The target is D-glycero-alpha-D-manno-heptose 1-phosphate guanylyltransferase, a bacterial enzyme that activates a heptose sugar by attaching a guanine nucleotide. The sequence shown may be only one domain of it.

Target sequence: MPMQAVILAGGLGTRFRPITLETPKPMIPVMGKPYLEYQLQYLKGFNITDILLCVGYLGEKIQNCFADGRSMGMSITYSFEKSPLGTGGALKNAENYLEDCFYLIYGDSFLPVNYSSLETHFVGVDKTVLMVLYDNSEDTSVPNNVSLDKRGMVTKYEKDTRNSFLKYVDAGVLVLKKEILKLITSEQVVSLEEEFFPDLIERQECAGFVTSERFYDIGTPERLKRFEAYLKKKELSHQDTKTLSKIT

The binder is a small helical protein of 89 residues.

Starting binder sequence: SRTAEELDEAAEYFLAEAEASPKDEDAQLDFLAVAAQAPDFAEYPPTVRSILQRYADGGFDDAEELLRLLRDLSKNPEFREIVDEFLAQ

Predicted complex (target, then binder):
Amino acid sequence: MPMQAVILAGGLGTRFRPITLETPKPMIPVMGKPYLEYQLQYLKGFNITDILLCVGYLGEKIQNCFADGRSMGMSITYSFEKSPLGTGGALKNAENYLEDCFYLIYGDSFLPVNYSSLETHFVGVDKTVLMVLYDNSEDTSVPNNVSLDKRGMVTKYEKDTRNSFLKYVDAGVLVLKKEILKLITSEQVVSLEEEFFPDLIERQECAGFVTSERFYDIGTPERLKRFEAYLKKKELSHQDTKTLSKIT
Amino acid sequence: SRTAEELDEAAEYFLAEAEASPKDEDAQLDFLAVAAQAPDFAEYPPTVRSILQRYADGGFDDAEELLRLLRDLSKNPEFREIVDEFLAQ
Repeated sequence: MPMQAVILAGGLGTRFRPITLETPKPMIPVMGKPYLEYQLQYLKGFNITDILLCVGYLGEKIQNCFADGRSMGMSITYSFEKSPLGTGGALKNAENYLEDCFYLIYGDSFLPVNYSSLETHFVGVDKTVLMVLYDNSEDTSVPNNVSLDKRGMVTKYEKDTRNSFLKYVDAGVLVLKKEILKLITSEQVVSLEEEFFPDLIERQECAGFVTSERFYDIGTPERLKRFEAYLKKKELSHQDTKTLSKIT
Repeated sequence: SRTAEELDEAAEYFLAEAEASPKDEDAQLDFLAVAAQAPDFAEYPPTVRSILQRYADGGFDDAEELLRLLRDLSKNPEFREIVDEFLAQ
């Protein structure tokens, strides 16, 4: 049975002009569709159809758009936070909806990774957390912030660094065992990056998986344009294949 | 459109998020964007000053977006003085 996917779907699209307070960031239009729709369709391609959305301010607008996910062939559940709890606190707030193992996906990034490979690798490492990493071989405009040791364990997570020895960047996808959430106290404001990941590293519970796929994000209009270019390139390749098939 | 009460709720939400994640630039920028549009500014000026100081100290990357938000903030007289003080640095 495919694993549950949990998407951290908070935030507003405040960097997009004109600024409104009416559009949750996952609902920012990309080529005429909400950004989140592209992420959901990608997951569906791996038969990952059990979706939990952690939503915050204006989360009802996301729910109104996608409802229970049936029209997309998915099952979508919503975890609403009463007040901001940070990224780790939002995940802990959703604990009663979580399966024993799940993917955790940042709601403003898109990683075209092979999810079947992630699952297989996670079983093999026998750790509670697997973090997907990219080496910035194609420049993402996000600085490297992660290091691995020779065993493939994450040894550093540094958000603000001029450390040129860091070789990887957090690609916005993780695999977790639910049991590790015992490290987060309910109703506490907790950041994944500032508090949870450092604690995992100290406990040697965070393995790394290096992907060859760069991630895209919708954090700025410039980065959104790069995601749009990626989508157009994929669509053109599909049309070329379809055209050749009709000829032959 | 949004009521003043809805804007205040948004502002309180994003203030709490910005305070919880002081190294998260997106959280800081989201709060500034909401503060620029909220009608009640009583709690915002000290937090706005703190965020601007972190930019002046070189702690964040997107100075271009900050400058766009400063123009929005300057439309409110309460923030105009804070913005002017920051830009004079």

The structures and verdicts below are all computed predictions, and no experiment stands behind them.

The site is built mostly from loops. One stretch, G11 to R17, carries two positive charges, R15 and R17, with K25 nearby. Beside it lie greasy L21 and acidic E22. Further along come G56 and Y57, then E81 to T87, and finally V189 to E194, which ends in two acids. The starting binder meets this surface with helices 1, 2 and 4 and the loops around them. Its Y13 and F14 lie against the target's Y57, while its acids D26, D62 and E65 pair with the target's arginines.

Each step below tests one or more swaps on the baseline, the best design so far.

## Step 1: L29K and E65K

Q: What is the expected binding outcome of L29K in helix 2 together with E65K in helix 4?

A: Probably much diminished binding, so the baseline stays. Originally, L29 only grazes the target's T14 and R15, while E65 lies on R15 and forms a salt bridge with R17. With both lysines in, the model finds no reliable placement for the binder. A likely reason is charge: two new positives face a positive patch. The swaps came together, so neither can be blamed alone.

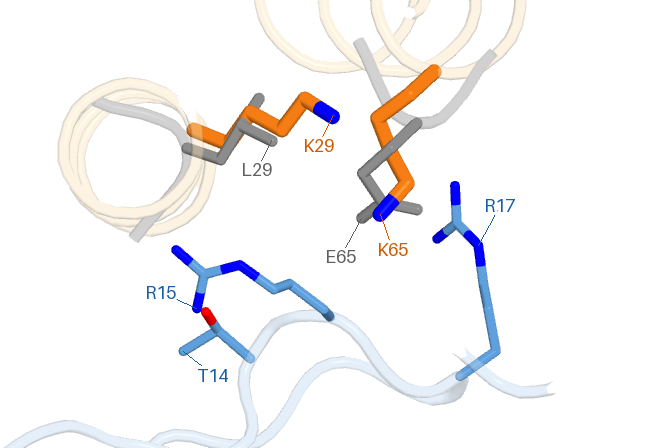
Close-up of L29K and E65K near target residues T14, R15 and R17, with old side chains gray, new ones orange and the target blue. These views use one predicted model apiece and draw its polar contacts as dashes; the discussion ignores those that don't recur across predictions.

## Step 2: Y13W and E65S

Q: How do Y13W in helix 1 and E65S in helix 4 alter the interaction between binder and target?

A: The interaction is enhanced, by prediction, and both swaps join the baseline. Y13 covers the target's G56, Y57, S83 and P84 and hydrogen-bonds to E81. W13 gives up that bond but spreads over E81 and K82 as well. S65 loses the salt bridge to R17 yet still touches R15. Tryptophan's larger aromatic surface may account for the gain, though E65S could share in it.

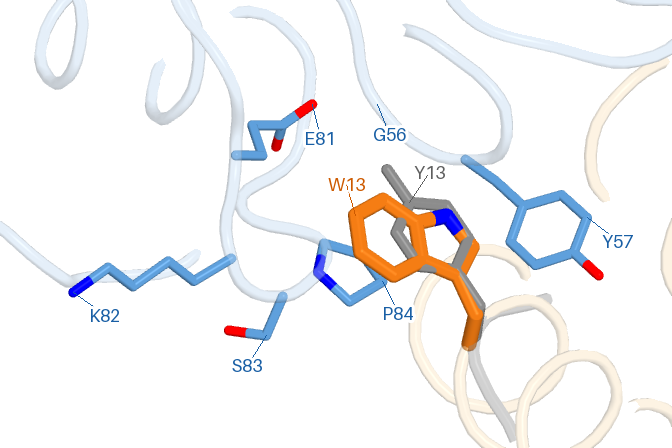
Close-up of Y13W with target residues G56, Y57, E81, K82, S83 and P84.

## Step 3: A10F and W13T

Q: Would a variant with A10F and W13T, both in helix 1, bind the target weaker than the baseline, or stronger?

A: Far weaker, most likely, so the baseline stands. A10 rests on the target's Y57, and W13 covers the surface from G56 and Y57 to P84. After the swaps, no trustworthy placement remains. Threonine has no aromatic ring to replace tryptophan's broad contact, which may be part of the problem, but the bulk added at position 10 can't be ruled out.

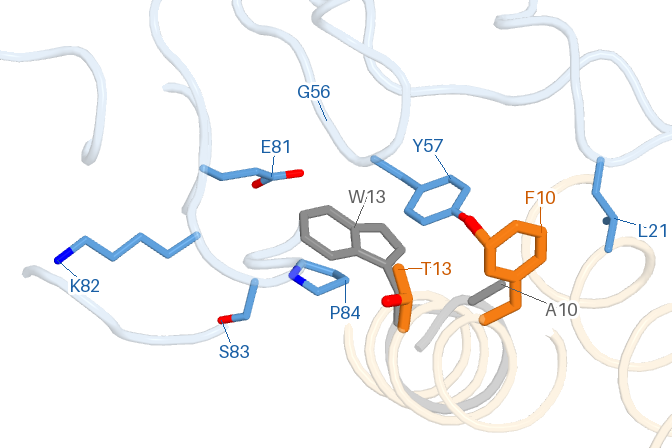
Close-up of A10F and W13T with target residues L21, G56, Y57, E81, K82, S83 and P84.

## Step 4: W13F and S21K

Q: Is it harmful or helpful to combine W13F in helix 1 with S21K in the loop that follows?

A: Harmful, apparently, and by a large margin in the prediction; neither swap is kept. W13 spans the target's G56 to P84 region, while S21 just brushes E194. The altered binder has no dependable pose. Phenylalanine is smaller than tryptophan and may cover less, but the contacts don't explain so steep a drop, especially as a lysine near E194 might be expected to attract.

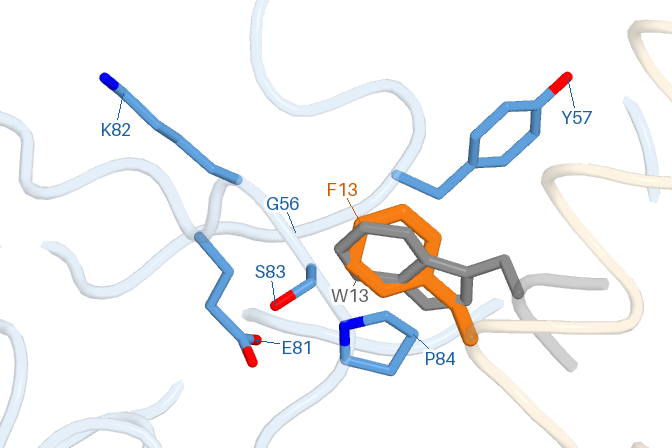
Close-up of W13F with target residues G56, Y57, E81, K82, S83 and P84.

## Step 5: G58I, K75L and I82V

Q: Do G58I in a loop, K75L in helix 4 and I82V in helix 5 cost us anything in binding to the target?

A: No cost; predicted binding holds at about the same level, and the baseline is left as it was. G58 makes slight contact with the target's R162, whereas I58 lies against D160. Positions 75 and 82 have no steady contact before or after. The swaps probably matter little because they sit at or beyond the edge of the interface.

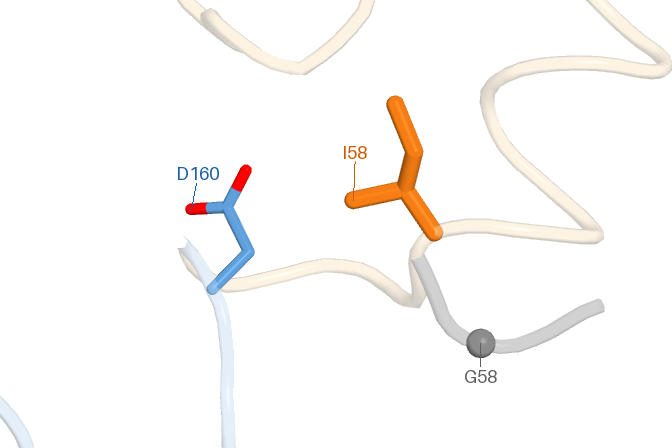
Close-up of G58I with target residue D160, the old binder laid onto the new pose.

## Step 6: R2E and G59D

Q: What is the expected binding outcome of R2E near the start of the chain and G59D in a later loop?

A: Probably unchanged binding, so neither swap is carried forward. R2's side chain hydrogen-bonds to the target's Y57 and to the backbone of L21, and also lies against L21. E2 loses all of this and sits near E22, a like charge. G59 merely brushes D160, and D59 has no steady contact. The contacts alone would suggest a loss, and they don't explain why none is predicted.

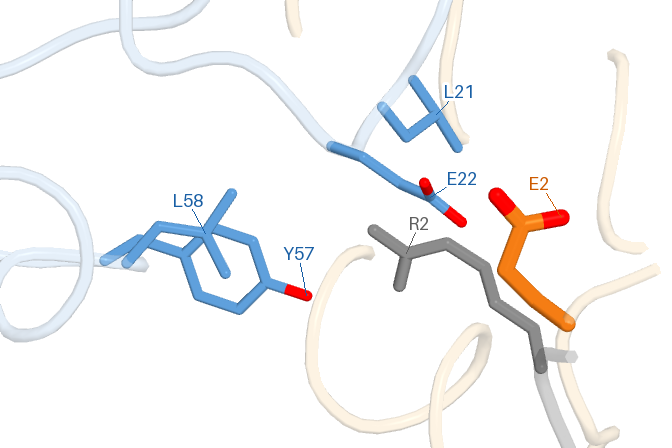
Close-up of R2E with target residues L21, E22, Y57 and L58.

## Step 7: S21E and R68F

Q: How do S21E, in the loop after helix 1, and R68F, in helix 4, alter the interaction between binder and target?

A: The interaction is enhanced, according to the prediction, and both swaps enter the baseline. S21 hardly meets the target's E194. E21 hydrogen-bonds to T87, through both its side chain and its backbone, and to S191. R68 bonds to the backbone of R15 but sits near R17, a like charge; F68 keeps the contact with R17 without that charge. New polar bonds and relief from repulsion could each contribute, and this step can't separate them.

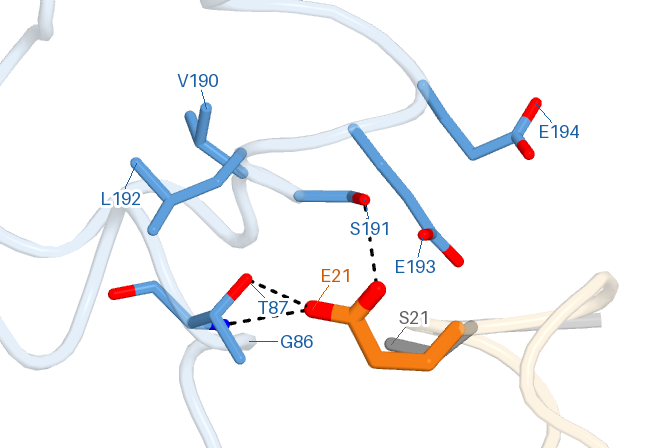
Close-up of S21E with target residues G86, T87, V190, S191, L192, E193 and E194.

## Step 8: F14P and K23R

Q: Would a variant with F14P in helix 1 and K23R in the next loop bind the target weaker than the baseline, or stronger?

A: Much weaker, most likely, and the baseline is unchanged. F14 lies on the target's L12 and Y57, but P14 only grazes L12. Nearby, A10 loses Y57 and E17 loses P84. R23 keeps its salt bridge with E194 but drops K23's second one, with D160. Proline fits poorly inside a helix, which may explain the wider losses in helix 1.

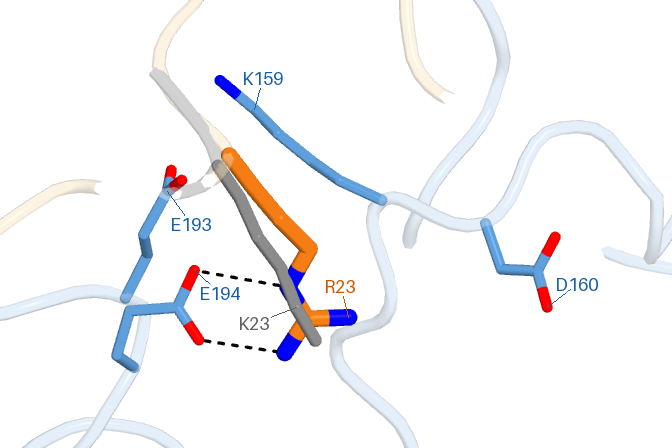
Close-up of K23R with target residues K159, D160, E193 and E194.

## Step 9: P22N, D30Q and V34F

Q: Is it harmful or helpful to make P22N in a loop along with D30Q and V34F in helix 2?

A: Harmful, apparently, with a large predicted drop; the baseline holds. D30 hydrogen-bonds to the target's T14 and to the backbone of L12. Q30 keeps the L12 bond but only touches T14. F34 stays against L21, as V34 did, while N22 nearly loses P22's contact with E194. Losing the charge at position 30 may hurt, but these modest changes don't fully explain the size of the fall.

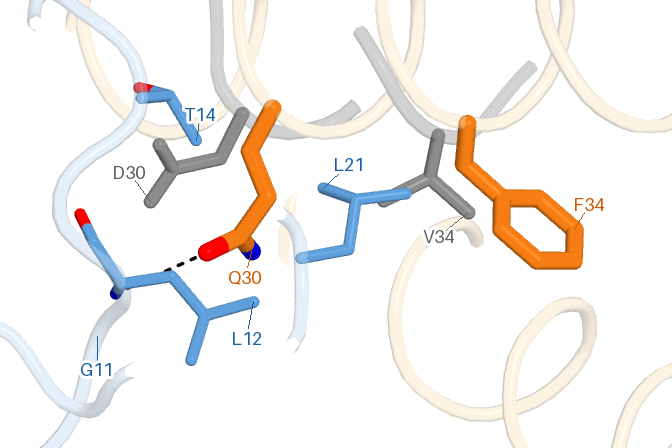
Close-up of D30Q and V34F with target residues G11, L12, T14 and L21.

## Step 10: E25R and D30Y

Q: Do E25R and D30Y, both in helix 2, cost us anything in binding to the target?

A: Yes, binding is lost, and heavily, in the prediction, so both swaps are dropped. E25 forms a salt bridge with the target's R15; R25 puts a like charge there instead. Y30 gives up D30's bonds to L12 and T14, though it touches G11, L12 and T14 and gains a hydrogen bond to K25. The reversed charge at position 25 is a plausible cause, but D30Y may contribute.

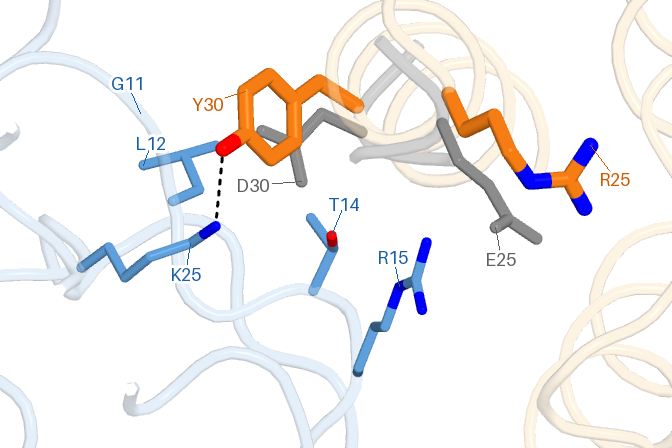
Close-up of E25R and D30Y with target residues G11, L12, T14, R15 and K25.

## Step 11: E21S, V34M and G59Y

Q: What is the expected binding outcome of E21S in a loop, V34M in helix 2 and G59Y in another loop?

A: Probably greatly diminished binding, leaving the baseline in place. The whole binder shifts in the model. S21 has none of E21's steady contacts with the target's T87 and S191, M34 still meets L21, and position 59 touches nothing steadily either way. K23 also loses E194. Serine's shorter, uncharged side chain may fail to hold this edge, though three swaps changed at once.

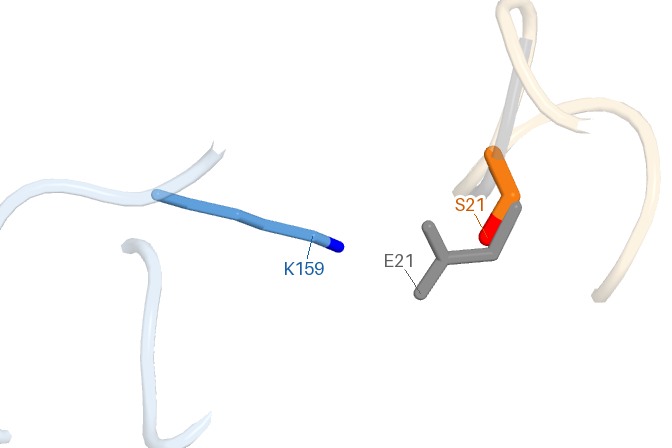
Close-up of E21S with target residue K159, the old binder laid onto the new pose.

## Step 12: R2L, A16Q and K23R

Q: How do R2L near the start of the chain, A16Q in helix 1 and K23R in the loop after it alter the interaction between binder and target?

A: The interaction is enhanced, as modelled, and all three swaps join the baseline. L2 gives up R2's hydrogen bonds but lies on the target's L21 and E22. Q16 stays on P84, as A16 did. R23 keeps the salt bridge with E194, loses the one with D160 and touches K159. Leucine's greasy side chain may suit L21, but the three swaps share the credit. K23R also appeared in step 8, beside F14P, so that step's loss need not be its doing.

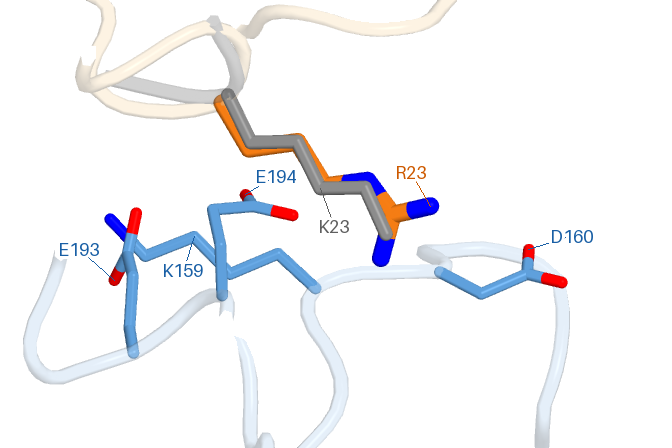
Close-up of K23R with target residues K159, D160, E193 and E194.

## Step 13: P22K and P45V

Q: Would a variant with P22K in a loop and P45V in helix 3 bind the target weaker than the baseline, or stronger?

A: Probably neither; the two are predicted to be roughly equal, and the baseline stays. P22 lies on the target's E194, while K22 makes a backbone hydrogen bond to it. R23 trades its salt bridge with E194 for a backbone hydrogen bond. Position 45 has no steady contact in either version. The exchanges around E194 may simply offset one another.

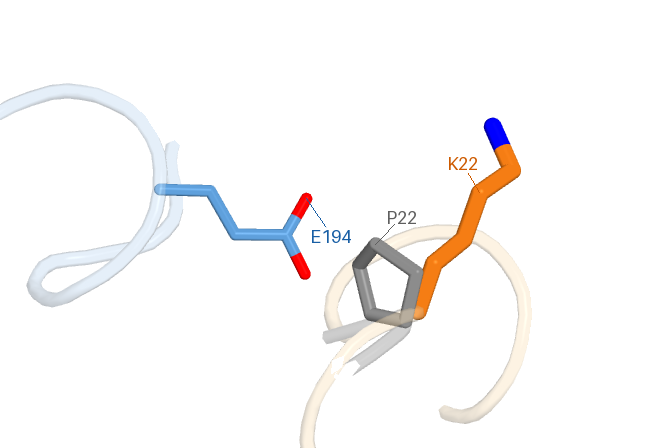
Close-up of P22K with target residue E194.

## Step 14: L2N, W13Y and F68Q

Q: Is it harmful or helpful to make L2N near the start of the chain, W13Y in helix 1 and F68Q in helix 4?

A: Harmful, apparently, in the prediction, so the baseline remains. N2 only grazes the target's L21 and E22, where L2 sat firmly. Y13 regains a hydrogen bond to E81 and adds one to the backbone of Y57, but no longer covers E81 and K82. Q68 scarcely reaches R17. All three swaps trade greasy or aromatic surface for something more polar, which may be the common cause.

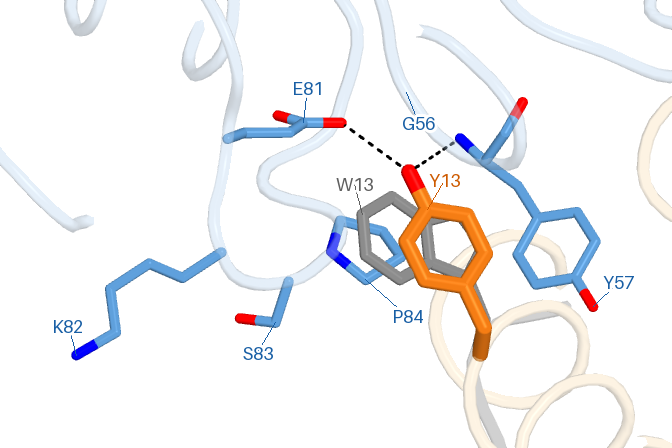
Close-up of W13Y with target residues G56, Y57, E81, K82, S83 and P84.

## Step 15: S65I and L69N

Q: Do S65I and L69N, both in helix 4, cost us anything in binding to the target?

A: No cost; binding is predicted to hold at about the same level, and the baseline carries on unchanged. I65 loses S65's contact with the target's R15. L69 just brushes I19, whereas N69 hydrogen-bonds to R17 and lies against it. Elsewhere, F68 loses R17, D62 loses its salt bridge with R15, and L73 gains I19. The new polar contact may offset some of these losses.

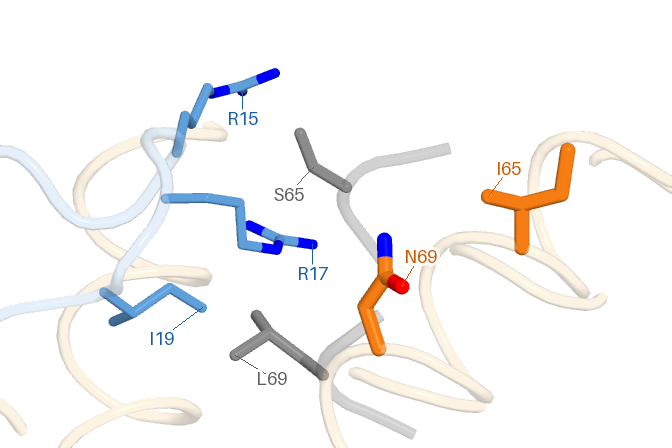
Close-up of S65I and L69N with target residues R15, R17 and I19.

## Step 16: E21S and R23K

Q: What is the expected binding outcome of E21S and R23K, both in the loop after helix 1?

A: Probably diminished binding, so neither swap is adopted. E21 hydrogen-bonds to the target's T87 and S191; S21 only skims S191 and E194. K23 still lies on E194 and adds a backbone hydrogen bond, but loses R23's salt bridge there and its contact with K159. Serine is probably too short to replace glutamate's contacts, though R23K may share the blame.

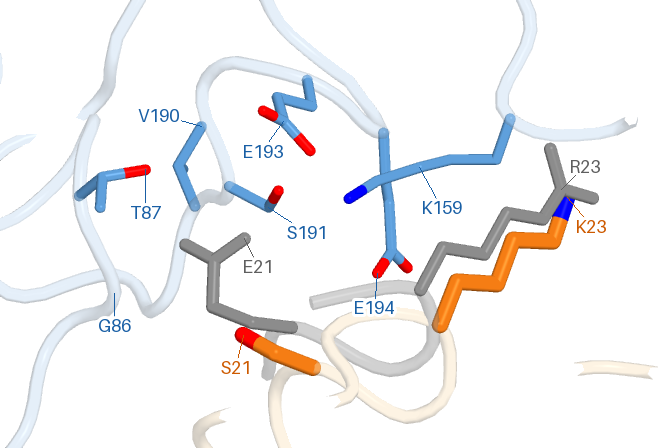
Close-up of E21S and R23K with target residues G86, T87, K159, V190, S191, E193 and E194.

## The final design

The best design is the baseline set in step 12. It is predicted to be far better than the start and differs from it by Y13W, E65S, S21E, R68F, R2L, A16Q and K23R.

Final binder sequence: SLTAEELDEAAEWFLQEAEAEPRDEDAQLDFLAVAAQAPDFAEYPPTVRSILQRYADGGFDDAESLLFLLRDLSKNPEFREIVDEFLAQ

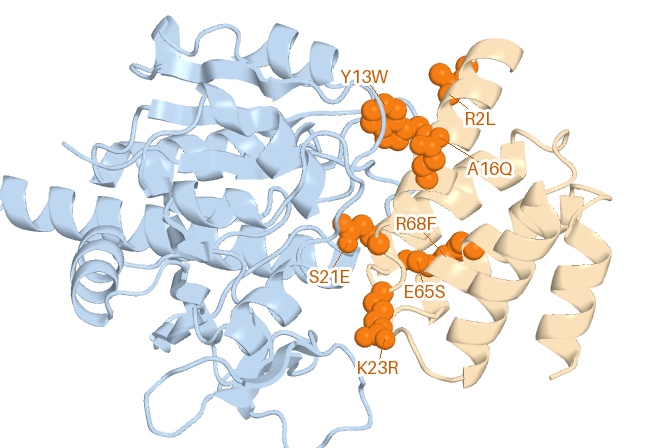
The whole final complex, target pale blue and binder pale orange, with side chains that differ from the start as orange spheres.

## What this target wants from a binder

The predictions favor a broad aromatic side chain at position 13, over the target's G56, Y57 and E81 to P84. Tryptophan appears in the best design, while threonine, phenylalanine and tyrosine all came in sets that did worse. F14 adds a second aromatic contact, on L12 and Y57, and proline there coincided with a large loss.

Around R15, R17 and K25, the predictions favor acids on helix 2: E25 and D26 form salt bridges, and D30 bonds to L12 and T14. Added positive charge looks risky here, since the sets with E25R or with L29K and E65K fell sharply. Helix 4 needs less charge than its neighbors suggest, as S65 and F68 both arrived in improved designs.

At the T87 and S191 edge, position 21 seems to want glutamate, which can reach both residues. Serine there did worse twice, though always in company. Next to it, a basic residue at position 23 suits the acidic E194, with arginine in the best design.

Position 2 is more forgiving. Glutamate changed little, and leucine came with a gain, though asparagine was in a set that lost. Positions 58, 75, 82 and 45 look tolerant and offer little to build on.

Most swaps were tested together, so these are leanings rather than rules. Above all, the predictions advise against shrinking the aromatic contact at position 13, placing positive charge against the arginines, or shortening the side chain that reaches T87.